Biochemist: An aspartate sits beside a hydrophobic patch on a helix of our target, a phage tail terminator family protein from Apilactobacillus. The binder is a nanobody, and numbering runs sequentially along each chain.

The target: MFIKLILDELYRVFGANITIYRENVKEGFEEPSFFVPSPTLMSKSELGNKYKTNYSYQIIYFPHADHINDDIEDASMLFNYGFLNLGNYTVHNKNMTQSDNALVFTFDLYGLVIPKEDDIKMESLQDRS

The starting nanobody: QVQLQESGGGLVQAGGSLRLSCAAAGRTDSILAVGWFRQAPGKEREFVGTMYLSVGLTYYADSVKGRFIISRDNAKNTVYLQMNSLKPEDTAVYYCAARLGLGTGLSRYQYWGQGTQVTVSS

This is the structural model for those sequences.
Amino acid sequence: MFIKLILDELYRVFGANITIYRENVKEGFEEPSFFVPSPTLMSKSELGNKYKTNYSYQIIYFPHADHINDDIEDASMLFNYGFLNLGNYTVHNKNMTQSDNALVFTFDLYGLVIPKEDDIKMESLQDRS
Amino acid sequence: QVQLQESGGGLVQAGGSLRLSCAAAGRTDSILAVGWFRQAPGKEREFVGTMYLSVGLTYYADSVKGRFIISRDNAKNTVYLQMNSLKPEDTAVYYCAARLGLGTGLSRYQYWGQGTQVTVSS
Repeated sequence: MFIKLILDELYRVFGANITIYRENVKEGFEEPSFFVPSPTLMSKSELGNKYKTNYSYQIIYFPHADHINDDIEDASMLFNYGFLNLGNYTVHNKNMTQSDNALVFTFDLYGLVIPKEDDIKMESLQDRS
Repeated sequence: QVQLQESGGGLVQAGGSLRLSCAAAGRTDSILAVGWFRQAPGKEREFVGTMYLSVGLTYYADSVKGRFIISRDNAKNTVYLQMNSLKPEDTAVYYCAARLGLGTGLSRYQYWGQGTQVTVSS
């Protein structure tokens, strides 16, 4: 699961005591916190009984209200100097923008291989270039 | 619940070098950054430099840039301040301090050591 790689890197870079949300919260997010929505599929191609996929990922950082600019600056530096690799995948196209007093960090992962069907036989899971 | 202790201060002649140590204990896995500060008699405490521990990023006050180097030993939970080309105006009590996570009320240092005296004679 590629999301786990992102969550693990967040804990490594920002520390074990951070709050991470995967879903919207009815009463809003705690501050400070991270929100990691589902990634966006950019492209998909067939590779035997597998798909070769490229995804765009988003992480939104909500800073402490009393220290917005300082917290965003710190988070920006840590995203910039962290998030170089996620497992065996190189992180591409890192971008950071401030929107509505939150930091939006985006990046891409290329060449994520996933199976096509639940009933795929083991001998048909060959990697084809 | 982080404890910090500085060591390595002392008397040194101008142009000399000294290495300070900041040993961390307790919940050291929660430390975002370690900073070095100094306070001369009758002056306000001033920032010297910092290291973000997870990514190794350092930055320094202009007054010490190029002369002071922050490094760490992960195995010992220790951060060092190597002070080179020391000047009499570097004379101060040096403190290390730790920041835990982002946005903990202040993007500031929550835990402080007791300080170590550095005296640079002309």

How do they meet?

Structural biologist: Every structure and change in binding here is a prediction, not a measurement. That aspartate, D74, forms a salt bridge with binder R99 and a hydrogen bond with binder Y52. Binder L32 and L102 lie against target F14, while CDR2 covers target V13, M77, L78 and Y81.

Biochemist: The first trial is G103L+G105T, in CDR3. G103 grazes target P32, Y61, H64 and D71, and G105 makes a backbone hydrogen bond to target H67. Is the variant at least as good as the start?

Structural biologist: No, it is predicted to fall short. L103 rests against target N17, and T105 only brushes H67. Losing that hydrogen bond may contribute. The start remains our working design.

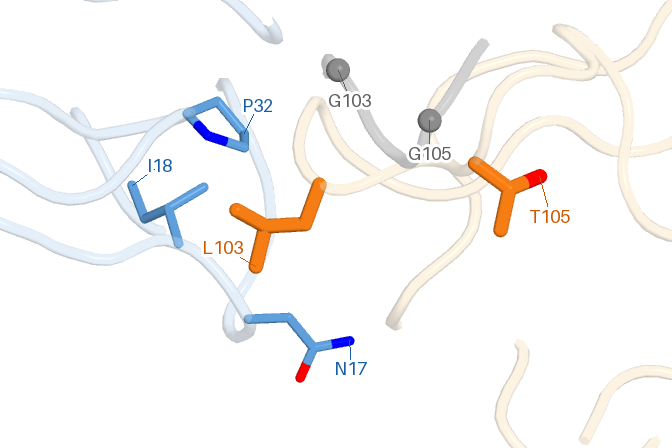
G103L+G105T near target N17, I18 and P32, with the old binder laid onto the new pose, old side chains gray, new ones orange and target residues blue. In every panel, a dashed line is a polar contact in that particular model; the text counts only contacts that most of the models share.

Biochemist: In CDR1, R27 skims target N17; in CDR2, L57 lies against target M77 and Y81. Gain, loss or no change from R27I+L57D?

Structural biologist: A predicted loss. No reliable pose emerges, so there are no contacts to explain it. A carboxylate probably suits that nonpolar surface poorly, but either mutation could be responsible.

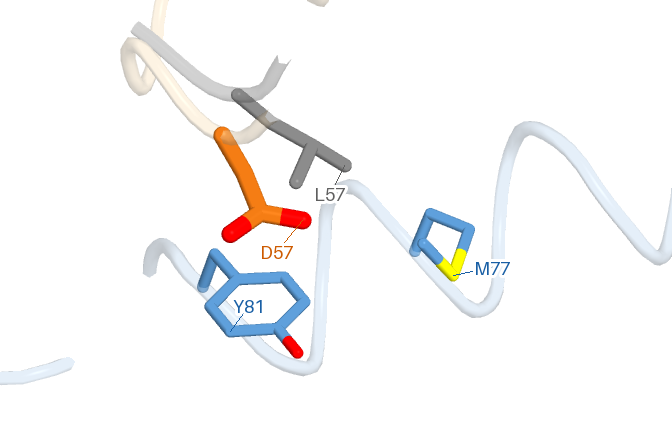
L57D beside target M77 and Y81.

Biochemist: V55 in CDR2 touches target Y81, and G105 still has its bond to target H67. Your call on V55I+G105S: keep, cut or indifferent?

Structural biologist: Keep; predicted binding improves, making this the working design. I55 reaches target V13, L78 and G82 as well as Y81, suggesting that its extra methyl fills spare room. S105 meets target H64 and hydrogen-bonds to D71, while binder R108 settles against H67. Both mutations may help.

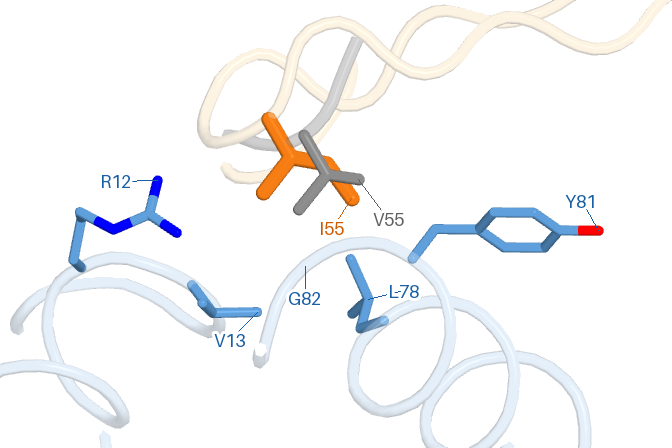
V55I among target R12, V13, L78, Y81 and G82.

Biochemist: I55F+S105W replaces that nestled isoleucine and the serine bonded to target D71. Would it outcompete the working design?

Structural biologist: No, it would be expected to lose. F55 retains target L78, Y81 and G82 but not V13. W105 lies against target H64, H67 and D71 without the hydrogen bond. Binder S54 also loses V13, and binder R108 loses H67, so the rings may displace their neighbors.

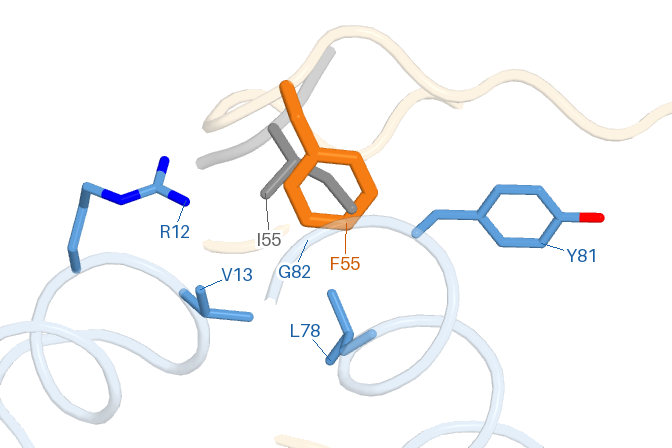
I55F among target R12, V13, L78, Y81 and G82.

Biochemist: T104 in CDR3 makes only glancing contact with target P32 and H64. I need something no worse than the working design. Does T104D clear that bar?

Structural biologist: No, its computed binding is weaker. D104 finds no lasting partner. Target D70, D71, E73 and D74 make this region acidic, so another negative charge is probably repelled.

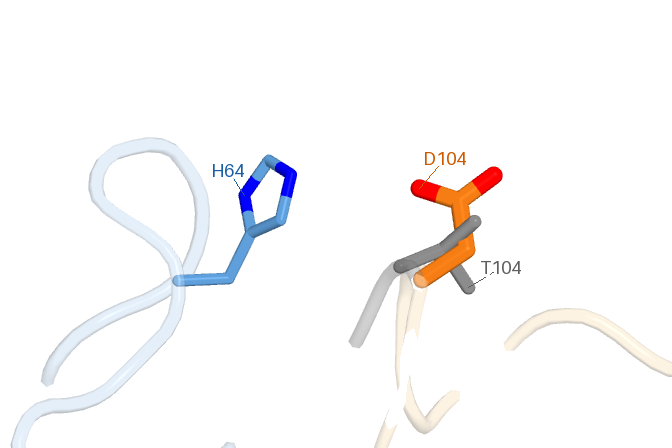
T104D near target H64.

Biochemist: L32 in CDR1 leans on target F14. S54 in CDR2 touches target V13, hydrogen-bonds to its backbone, and makes a backbone hydrogen bond to target R12. Is L32G+S54M a gain, a loss or neither?

Structural biologist: A large predicted loss, with no dependable pose. Glycine removes a hydrophobic side chain, and methionine replaces a small hydroxyl-bearing one with something much longer. Either could undermine the interface.

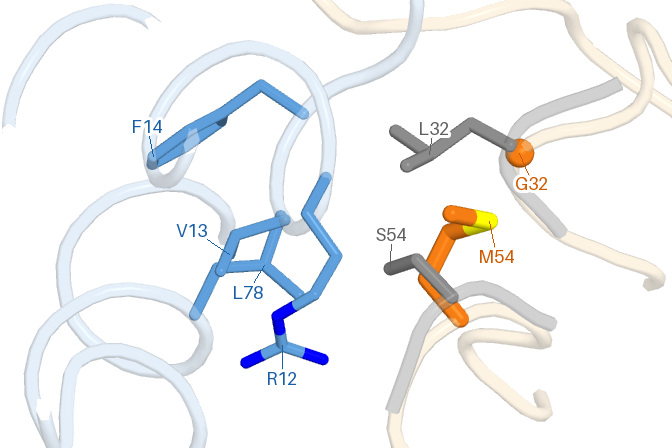
L32G+S54M with target R12, V13, F14 and L78.

Biochemist: Back in CDR3, T104 still skims target P32 and H64, and R108 rests on target H67. Keep, cut or indifferent for T104R+R108H?

Structural biologist: Keep; modelled binding improves, and this becomes the working design. R104 forms a salt bridge with target E73, makes a backbone hydrogen bond to D70 and lies along D74. H108 stays on H67. Complementing the acidic patch is the likely benefit, though the arginine's effect isn't isolated.

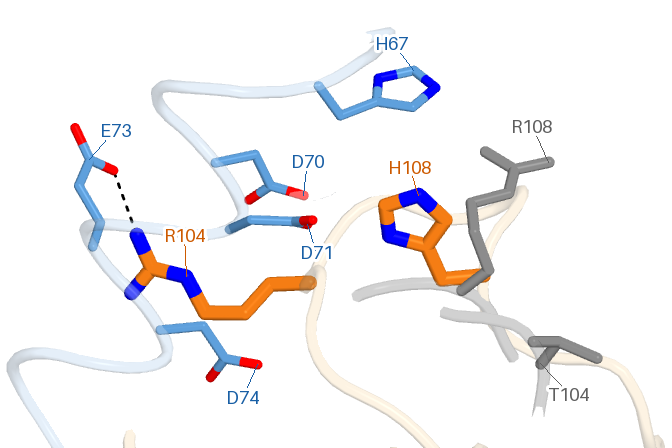
T104R+R108H with target H67, D70, D71, E73 and D74, the old binder laid onto the new pose.

Biochemist: R104N+H108Y changes the arginine paired with target E73 and the histidine against target H67. Would that beat the working design to the target?

Structural biologist: No, the prediction has it losing. Y108 contacts target H64 and H67 and hydrogen-bonds to D71, but N104 holds nothing steadily, and binder S105 loses a backbone hydrogen bond to target D70. The tyrosine's additions apparently cannot replace what arginine supplies.

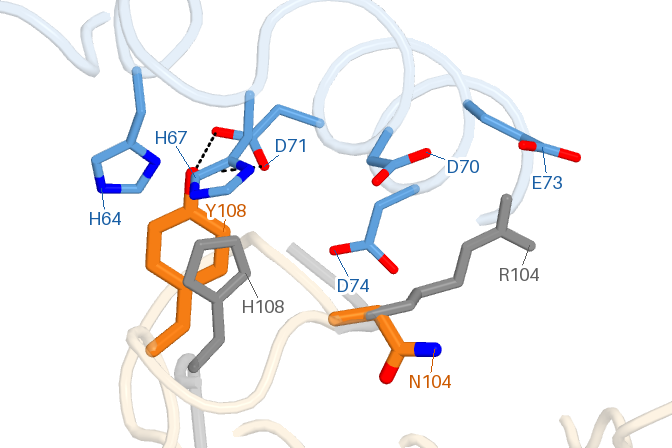
R104N+H108Y with target H64, H67, D70, D71, E73 and D74.

Biochemist: S107 in CDR3 just brushes target H67. Does S107T at least equal the working design?

Structural biologist: Yes, it is predicted to be about level. T107 has no persistent target contact, so the added methyl probably matters little at this edge of the interface. The working design keeps serine.

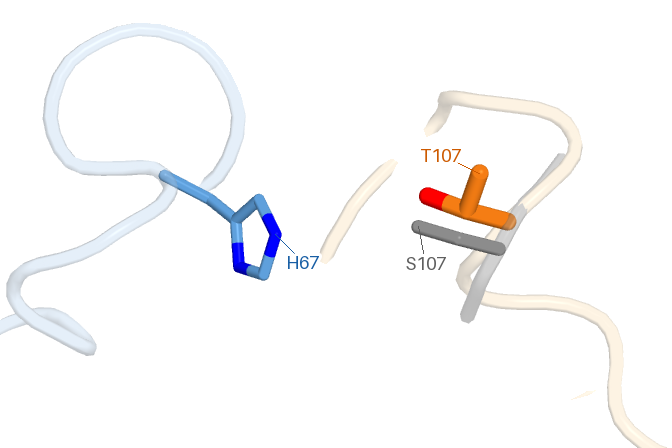
S107T near target H67.

Biochemist: L32 now sits against target F14 and L78, and G103 makes backbone hydrogen bonds to target D71 and D74. Gain, loss or no change from L32D+G103F?

Structural biologist: A large loss in predicted binding, and the nanobody can't be placed with confidence. Aspartate would bring charge onto a hydrophobic patch, while phenylalanine may crowd a closely approaching backbone. Their effects can't be separated here.

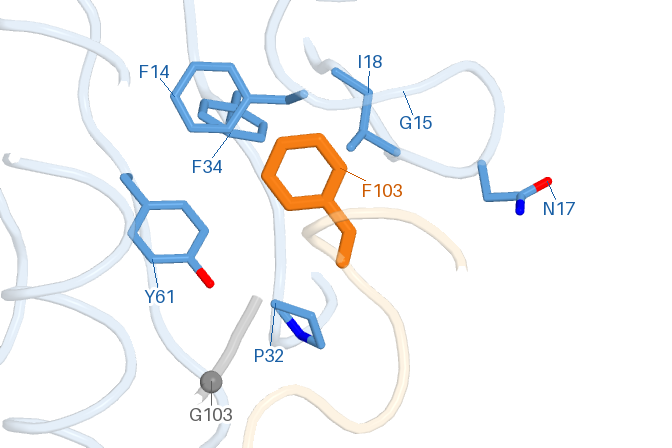
G103F with target F14, G15, N17, I18, P32, F34 and Y61, the variant laid onto the earlier design's pose.

Biochemist: Take the same leucine on target F14 and L78, and the same glycine bonded to the aspartates. What's your call on L32F+G103I?

Structural biologist: Cut; computed binding is far worse. F32 preserves both contacts, but I103 lies against target H64 and H67 without glycine's hydrogen bonds. Although binder R104 gains packing against target D70, binder L102 loses target D74 and A75, and binder S54 loses its bond to R12. I suspect bulk at 103 rearranges CDR3, though F32 may share the blame.

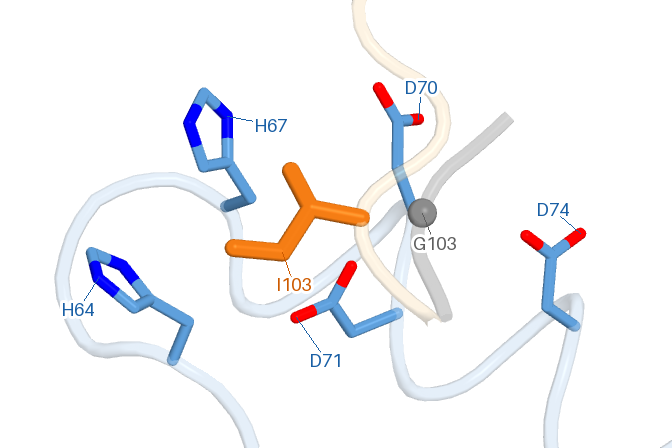
G103I with target H64, H67, D70, D71 and D74.

Biochemist: S54 bonds to target R12 and V13, while L102 in CDR3 sits among target F14, Y61, D74 and A75. Would S54D+L102I outcompete the working design?

Structural biologist: No, it is expected to trail. I102 keeps those neighbors and adds target F34 and D71, and binder H108 gains a hydrogen bond to D71. But D54 only grazes R12, despite their opposite charges. Losing serine's hydrogen bonds plausibly outweighs the additions.

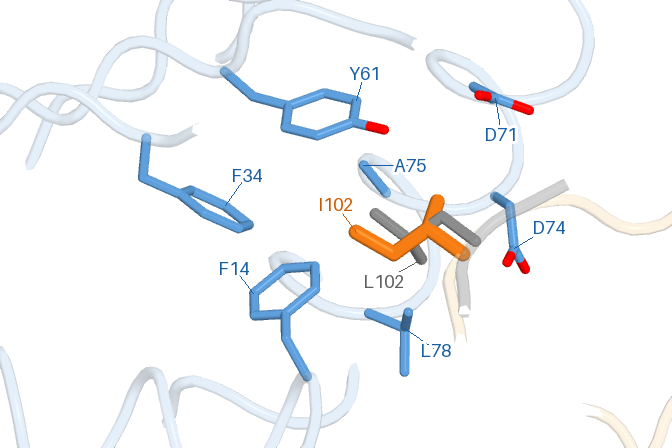
L102I among target F14, F34, Y61, D71, D74, A75 and L78.

Biochemist: I55 contacts target V13, L78, Y81 and G82, and R99 in CDR3 has its salt bridge to target D74. Does I55V+R99N measure up to the working design?

Structural biologist: No, it falls short in the prediction. V55 retains only Y81, and N99 has no stable contact. Backbone hydrogen bonds also vanish from binder G103 to D74 and from binder R104 and S105 to target D70. R99 may therefore brace the loop, although the reduced packing at 55 could matter too.

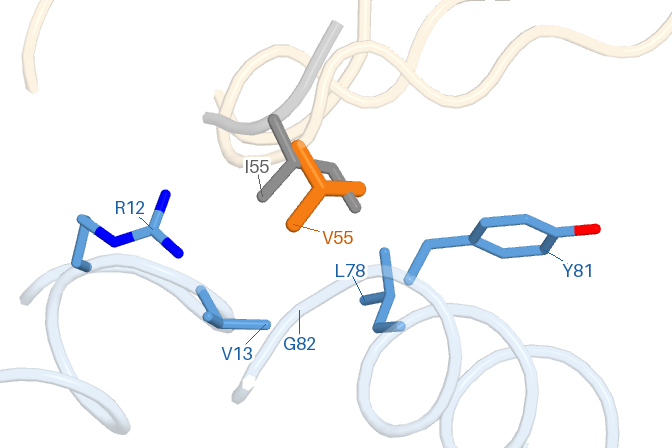
I55V among target R12, V13, L78, Y81 and G82.

Biochemist: With I55 in that same hydrophobic niche and H108 against target H67, does I55Y+H108Q bring a gain, a loss or no change?

Structural biologist: A large computed loss, without a trustworthy pose. Tyrosine may be too big for the niche, which would fit the phenylalanine trial, but the glutamine's part is unknown.

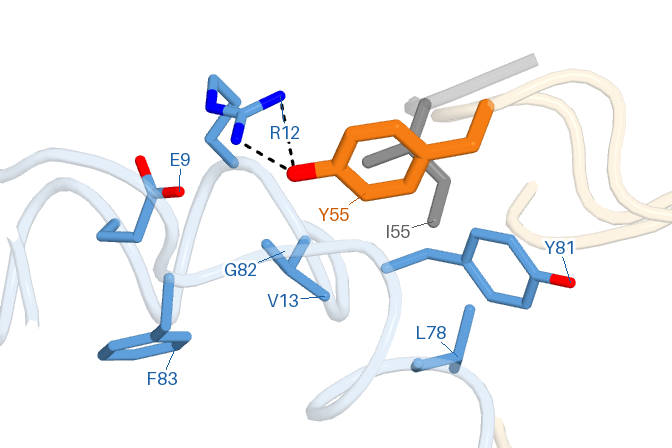
I55Y with target E9, R12, V13, L78, Y81, G82 and F83.

Biochemist: L57 in CDR2 lies across target M77 and Y81. Give me a call on L57Y: keep, cut or indifferent?

Structural biologist: Keep; predicted binding strengthens, and Y57 joins the working design. It touches the same two residues, while binder Y52 and Y59 both gain contact with M77. Methionine sulfur interacts favorably with aromatic rings, so this cluster of tyrosines may explain the improvement.

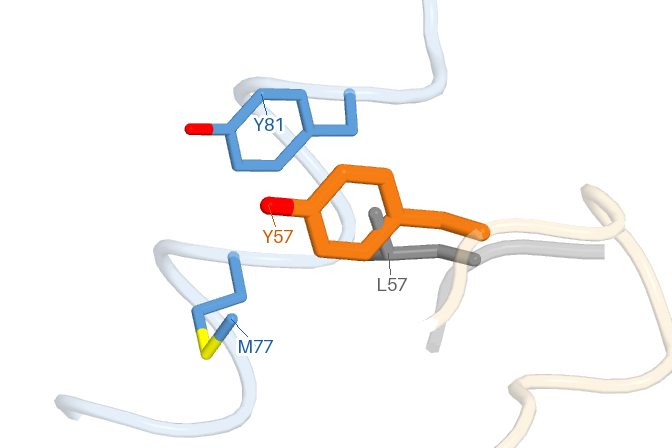
L57Y beside target M77 and Y81.

Biochemist: S54 still hydrogen-bonds to target R12 and V13. Would S54I alone outcompete the working design?

Structural biologist: No, it is predicted to lose by a wide margin. I54 rests against R12, but both hydrogen bonds and the V13 packing disappear. Together with the methionine and aspartate variants, this suggests the position needs a small hydrogen-bond donor.

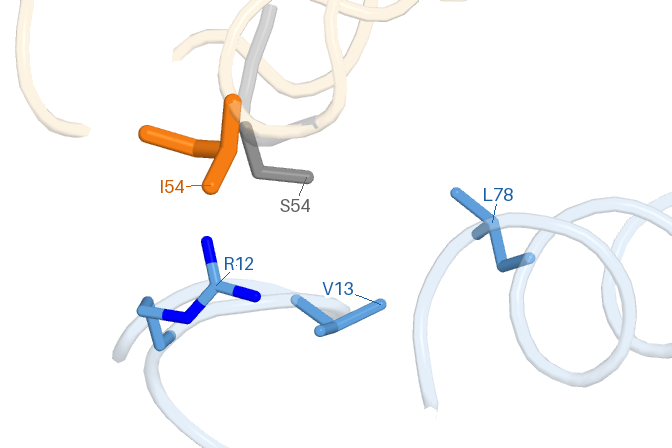
S54I with target R12, V13 and L78.

Biochemist: L32 still covers target F14 and L78. Is L32N at least as good as the working design?

Structural biologist: No, modelled binding falls far short, and no convincing pose appears. Asparagine is near leucine in size but polar, so hydrophobic character is probably what this position supplies.

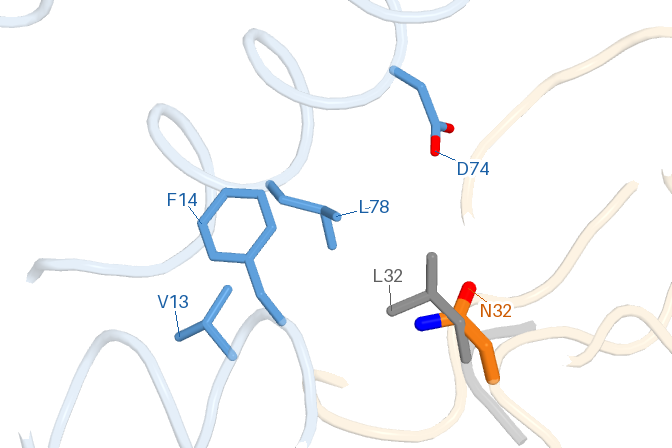
L32N with target V13, F14, D74 and L78.

Biochemist: Which design comes out best overall?

Structural biologist: The one carrying V55I+L57Y+T104R+G105S+R108H. It is predicted to bind far better than the start, with a confidently modelled interface.

Its sequence: QVQLQESGGGLVQAGGSLRLSCAAAGRTDSILAVGWFRQAPGKEREFVGTMYLSIGYTYYADSVKGRFIISRDNAKNTVYLQMNSLKPEDTAVYYCAARLGLGRSLSHYQYWGQGTQVTVSS

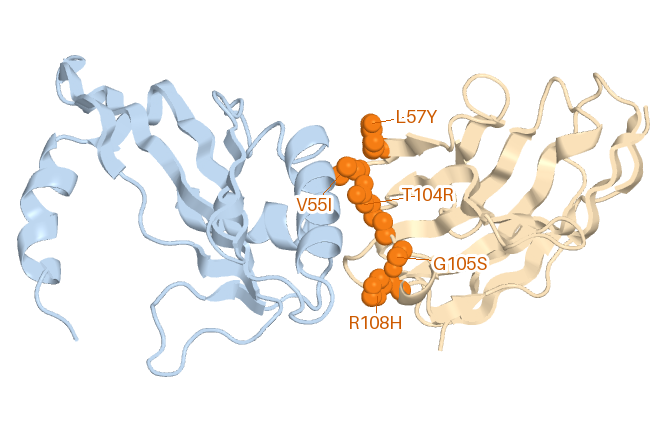
The whole final complex, target pale blue and binder pale orange, with side chains that differ from the start as orange spheres.

Biochemist: So what does this target want from a binder?

Structural biologist: On its hydrophobic patch, the predictions favor closely fitted side chains: leucine at binder 32 against target F14 and L78, isoleucine at 55 between target V13 and Y81, leucine at 102 beside target F14 and Y61, and tyrosines at 52, 57 and 59 around target M77. Serine at binder 54 secures the edge with hydrogen bonds.

On the acidic patch, they favor arginines at binder 99 and 104, pairing with target D74, D70 and E73. Glycine at 103 and serine at 105 seem to let the CDR3 backbone approach and bond, while histidine at 108 rests on target H67.

They disfavor polar residues at binder 32, replacing serine at 54, and negative charge at 104. Less certainly, because those mutations come in pairs, they also disfavor aromatic rings at 55, an acid at 57, and bulk at 103 or 105.